# Side-chain swaps in a nanobody against a Tritrichomonadida thioredoxin

The starting design was a 120-residue nanobody (VHH), and how it sat on its target, a thioredoxin from Tritrichomonadida, was uncertain: modelling could not place it reliably. All structures and binding effects here were computed and would need testing by experiment.

Target: MSHPENVLVLPANTQPAAFKDLVQAEAGLVLVDFFATWCPPCQRLVAEIPNLAGEYPKVKFIKVNVEENEAVASQFNVSSIPHVSFLKAGDGQPQVLETIVGFNLAKIKQTLQSLS

Starting nanobody: QVQLQESGGGLVQAGGSLRLSCAASGSIFIIILMGWYRQAPGKQRELVAHSFIDGLTHYADSVKGRFTISRDNAKNTVYLQMNSLKPEDTAVYYCNAVRFENEDIYKPYWGQGTQVTVSS

Numbering runs sequentially along each chain rather than by an antibody scheme. Every swap was in the binder, and each mutant was built on and compared with the baseline, the best design up to that point.

## CDR1 and CDR3

The L33E and K107E variant was thought to leave this binder less able to bind the target. Glutamates replaced a CDR1 leucine and a CDR3 lysine, making the binder more negative. Neither design had a dependable pose, so contacts could not explain the loss, and the starting design remained the baseline.

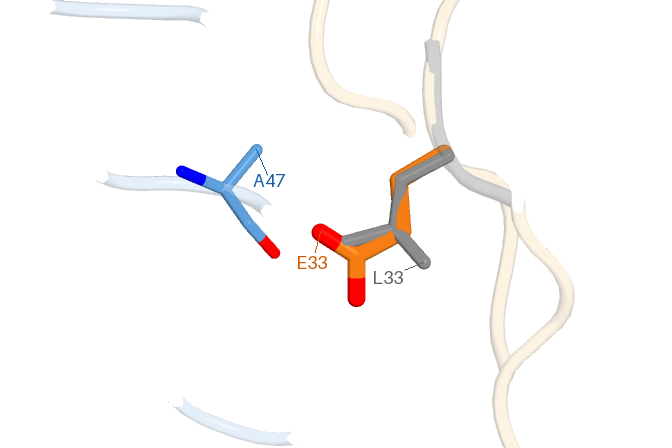
L33E near target A47, with the old binder laid onto the new pose; in close-ups the old side chain is gray, the new one orange and target residues blue. Each close-up shows one of several predicted models, with close polar atoms joined by dashes; the text follows the consensus of the predictions, so the two can differ.

Predicted affinity following D104W and K107G turned out about unchanged. Two CDR3 charges gave way to a bulky indole and a flexible glycine. The binder's position stayed uncertain, and neither swap was kept.

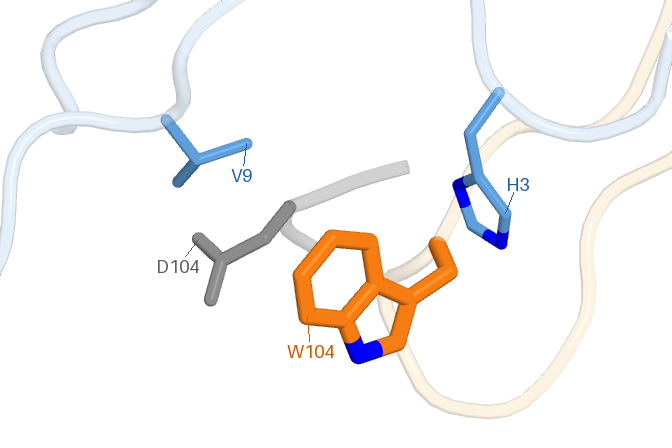
D104W with target H3 and V9, the old binder laid onto the new pose.

The D104I and I105F change was predicted to hurt binding. It made the middle of CDR3 more hydrophobic. Such side chains generally pay off when they find a surface to bury against, but no reliable fit emerged, and the pair was dropped.

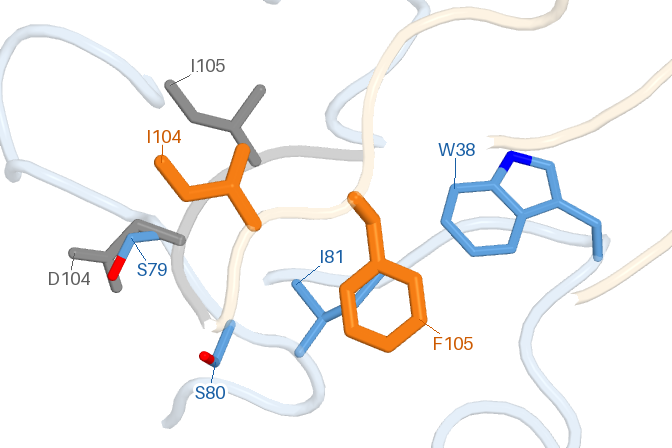
D104I and I105F with target W38, S79, S80 and I81, the old binder laid onto the new pose.

The E103L and Y106P mutant was expected to be less able to bind. CDR3 lost an acid and an aromatic ring, while proline restricted the backbone and removed an amide hydrogen. With no trustworthy pose, the cause remained open, and the baseline stood.

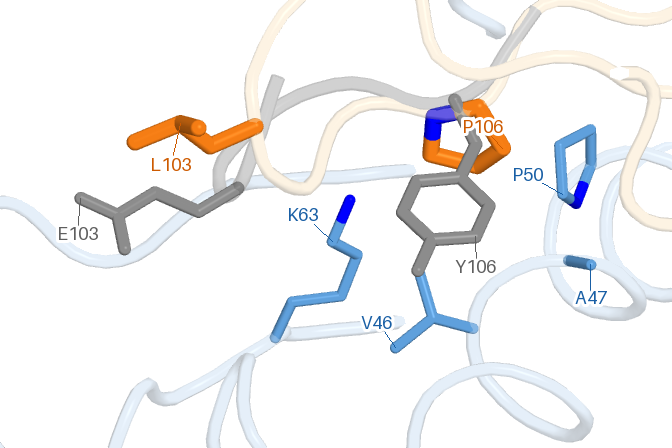
E103L and Y106P with target V46, A47, P50 and K63, the old binder laid onto the new pose.

Computed affinity after D104E and I105V came out lower. Both CDR3 swaps were conservative, lengthening the acid by one carbon and shortening its hydrophobic neighbour by one. The placement was too doubtful to say why, and both were discarded.

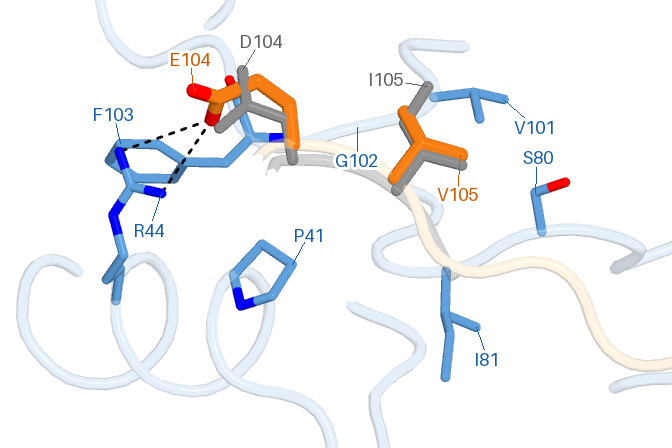
D104E and I105V with target P41, R44, I81, V101 and F103.

The D104Y and Y106R change hurt predicted binding. In effect it moved a tyrosine two places along CDR3 and exchanged a negative charge for a positive one. No credible interface appeared, and the baseline was retained.

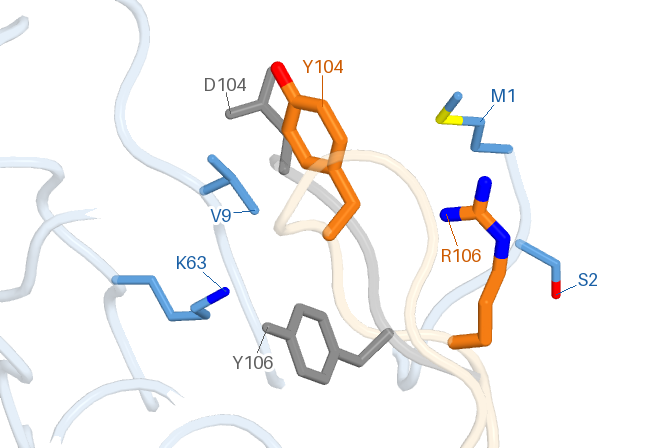
D104Y and Y106R with target M1, S2, V9 and K63, the old binder laid onto the new pose.

The L33A and Y106Q variant was thought to leave the binder less able to engage thioredoxin. Both swaps took away nonpolar surface, one in CDR1 and one in CDR3. Whether that surface had touched the target could not be established, and the mutant was set aside.

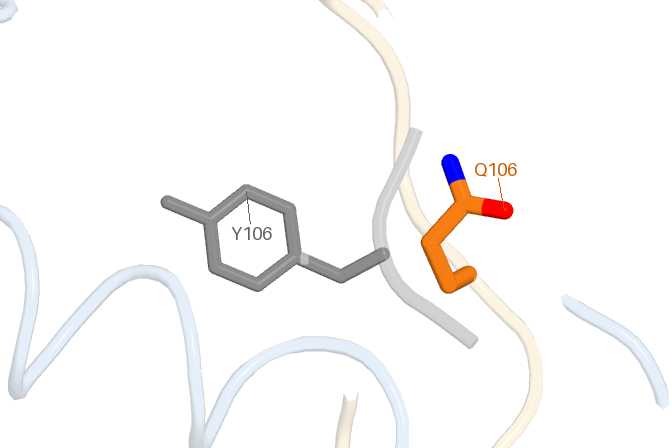
Y106Q, with the old binder laid onto the new pose and no target residue close enough to draw.

Modelled affinity following L33I and P108E turned out lower. Isoleucine moved the CDR1 side chain's branch nearer the backbone, and glutamate replaced a rigid CDR3 proline with a flexible acid. The binding mode remained unresolved, and neither was carried forward.

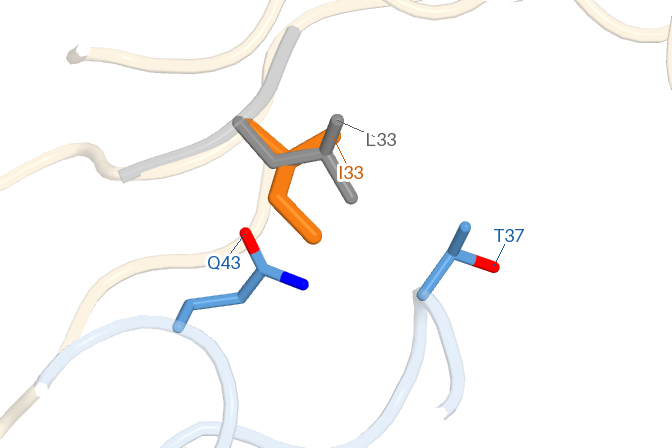
L33I with target T37 and Q43, the old binder laid onto the new pose.

The Y106D and K107L change was computed to weaken binding. An aromatic ring and a positive charge in CDR3 became a short acid and a hydrophobic side chain. There were no dependable contacts to interpret, and the baseline held.

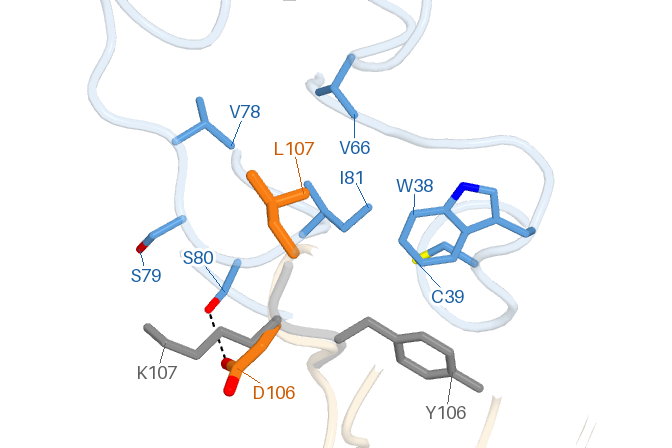
Y106D and K107L with target W38, C39, V66, S79 and I81.

The D104Y and Y106F mutant was expected to bind less well. CDR3 gained a ring at 104 and kept one at 106, minus its hydroxyl. Lacking a settled pose, this loss also went unexplained, and the swaps were dropped.

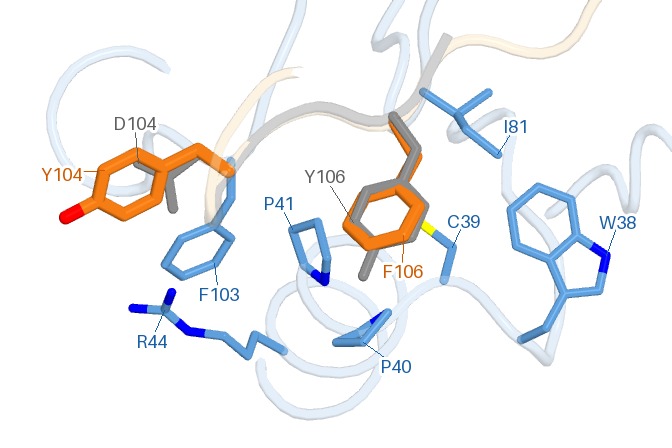
D104Y and Y106F with target W38, C39, P40, P41, R44 and F103.

## CDR2 and CDR3

Predicted affinity following F52H and D104K was lower. CDR2 received a smaller, more polar ring, and the charge at CDR3 position 104 was reversed. The binder still could not be placed with assurance, so the starting design stayed as the baseline.

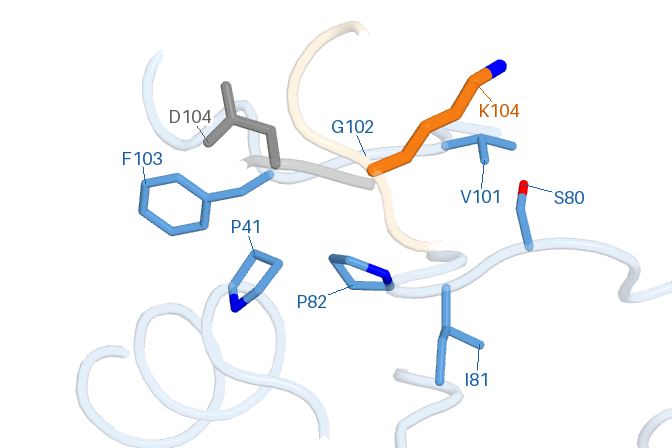
D104K with target P41, I81, P82, V101 and F103.

The F52Y and D104Y change was roughly neutral for modelled binding. It added a hydroxyl to the CDR2 ring and replaced the CDR3 acid with tyrosine. The orientation on the target remained ambiguous, and neither swap was adopted.

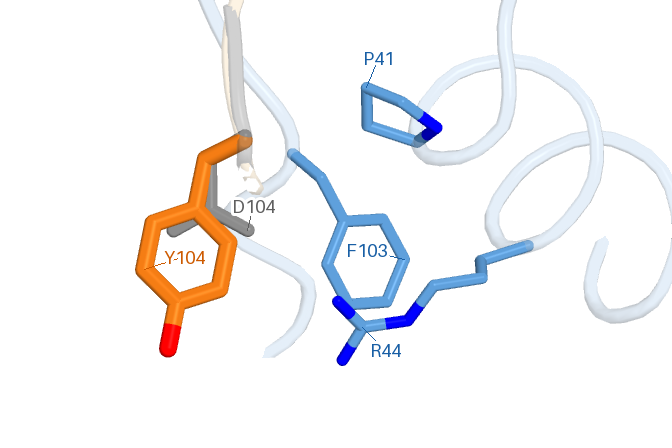
D104Y with target P41, R44 and F103.

The V98M and I105E variant was thought to be less able to bind. Two branched hydrophobic residues of CDR3 became a flexible methionine and an acid. Burying a charge is generally costly, but no reliable structure showed whether that happened here. The baseline was unchanged.

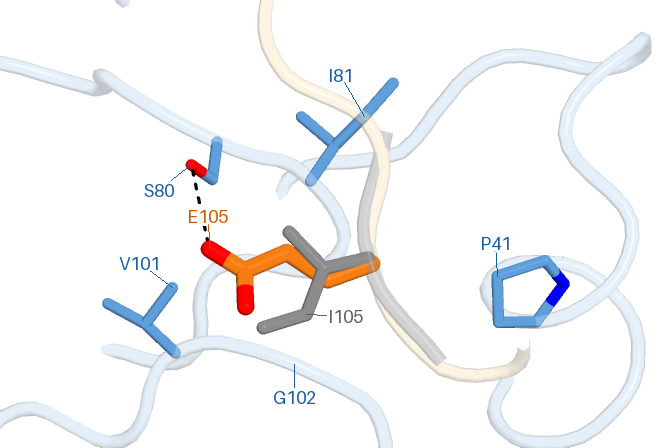
I105E with target P41, S80, I81, V101 and G102.

Computed affinity following Y106R and K107Y turned out lower. The aromatic and basic residues of CDR3 effectively traded places, keeping the net charge. The pose was too uncertain to supply a reason, and the pair was discarded.

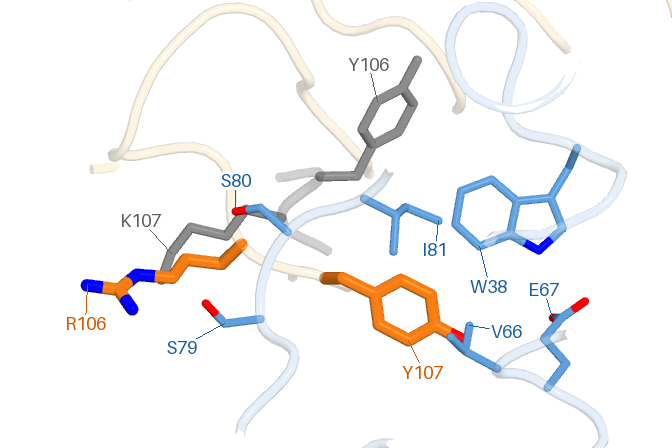
Y106R and K107Y with target W38, V66, E67, S79 and I81, the old binder laid onto the new pose.

The F52L and H58K change was predicted to help binding greatly. With these two CDR2 swaps, the binder took up a well-defined position. Its L52 rested against target W38, and its K58 formed a salt bridge with target E67. Leucine offers a compact nonpolar surface to a tryptophan ring, while lysine is longer than histidine and more dependably charged, which suits a glutamate partner. The two may have anchored CDR2 together, but neither was tested alone. This mutant became the baseline.

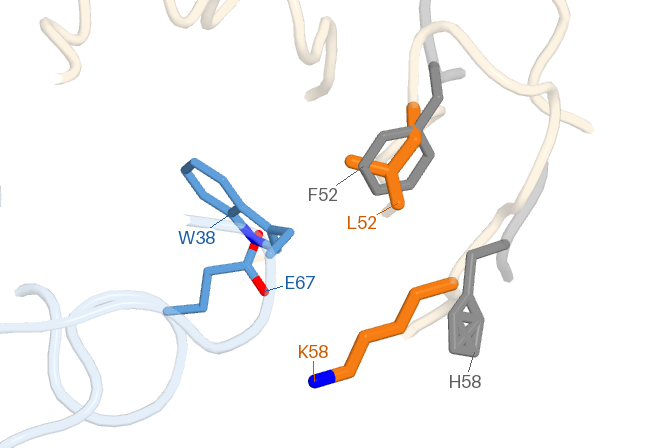
F52L and H58K with target W38 and E67.

## Position 52 and the stretch from 104 to 108

The L52Y and Y106A variant was thought to leave the binder far less able to bind. In CDR2, Y52 still touched target W38, as leucine had. In CDR3, the Y106 ring had lain against target W38, C39, P40, P41 and I81, a largely nonpolar patch. Alanine kept only the backbone-to-backbone hydrogen bond with I81. Elsewhere, binder F100 gained contact with target P40, while binder W110 lost target E70.

Uncovering the patch was the likeliest cause, although the bulkier residue at 52 may have contributed. The baseline kept L52 and Y106.

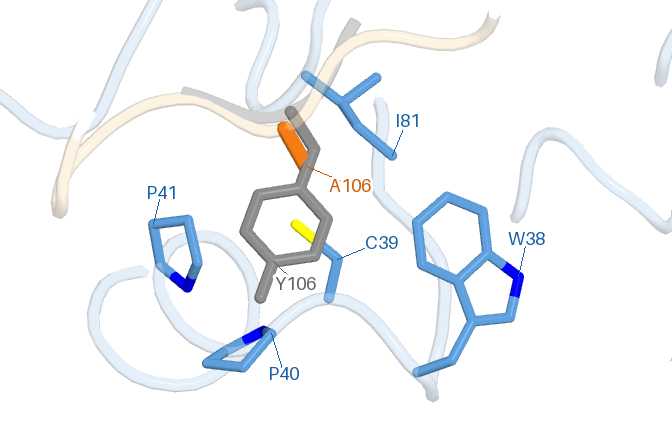
Y106A with target W38, C39, P40, P41 and I81.

Predicted affinity following D104Y and P108M turned out much higher. At CDR3 position 104, tyrosine gave up the aspartate's salt bridge with target R44, but retained both the contact with target F103 and the backbone hydrogen bond to it.

Binder P108 had touched only target S79. Methionine reached V78 and I81 as well, and made a backbone-to-backbone hydrogen bond with S79. Proline has no amide hydrogen to donate, so replacing it may have allowed that bond while supplying a longer nonpolar side chain. The new contacts pointed to M108, though the swaps came as a pair. Both entered the baseline.

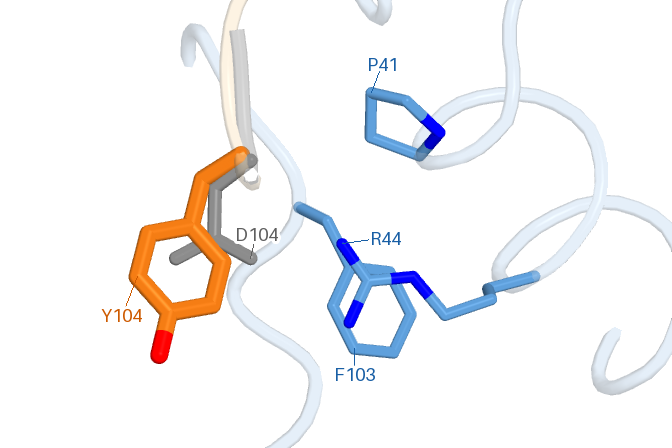
D104Y with target P41, R44 and F103.

The Y104D and Y106F change was about neutral for predicted binding. Aspartate regained the salt bridge with target R44 and kept both interactions with target F103. Binder F106 covered target W38, C39, P40 and P41 as tyrosine had, and preserved the backbone bond to I81. In the framework, binder Q44 lost its contact and hydrogen bond with target N13.

This suggested that the ring at 106 mattered more than its hydroxyl in this pose, and that the preceding gain had not required Y104, although opposing effects could have cancelled. The baseline was retained.

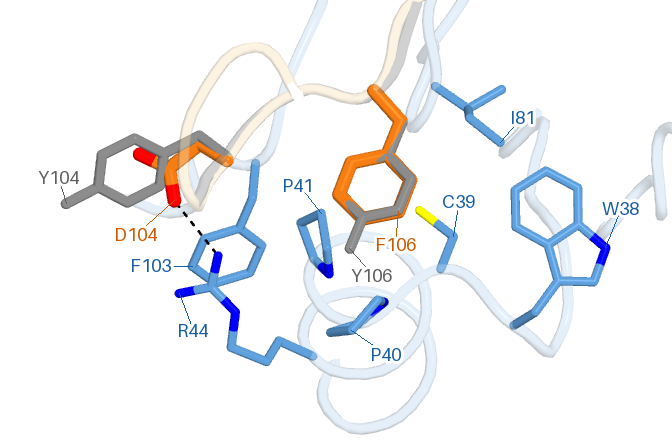
Y104D and Y106F with target W38, C39, P40, P41, R44, I81 and F103.

## The whole interface

The best design carried F52L, H58K, D104Y and P108M. It was predicted to bind far better than the start, with a confidently modelled interface.

Final nanobody: QVQLQESGGGLVQAGGSLRLSCAASGSIFIIILMGWYRQAPGKQRELVAHSLIDGLTKYADSVKGRFTISRDNAKNTVYLQMNSLKPEDTAVYYCNAVRFENEYIYKMYWGQGTQVTVSS

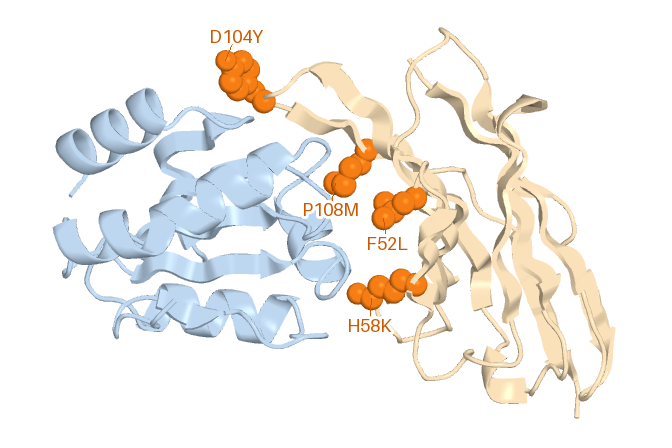
The final complex, with the target pale blue, the binder pale orange and side chains that differ from the start as orange spheres.

The predictions favored nonpolar cover for target W38 and its neighbours. Binder L33, L52 and V98 gathered around the tryptophan, and an aromatic ring at 106, tyrosine or phenylalanine, extended the cover over C39, P40 and P41.

They also favored a CDR3 held by its backbone, with binder positions 104, 106 and 108 hydrogen-bonded to target F103, I81 and S79, respectively. Methionine suited 108, beside target V78 and I81, and binder I105 lay against target V101 and G102. Position 104 appeared to accept either tyrosine or aspartate.

The target's acids were met by basic or polar partners. Binder K58 and H50 engaged E67, while framework R45 formed a salt bridge with E70, which binder Y37 and W110 also touched. The roles of these unaltered residues were read from the model alone.

Within the limits of paired swaps, the predictions argued against losing the ring at 106 or keeping proline at 108, and for leucine over an aromatic residue at 52. They also cautioned against altering CDR3 alone while the binder's position was uncertain: no such mutant improved on the start, and a defined pose appeared only with L52 and K58 in CDR2.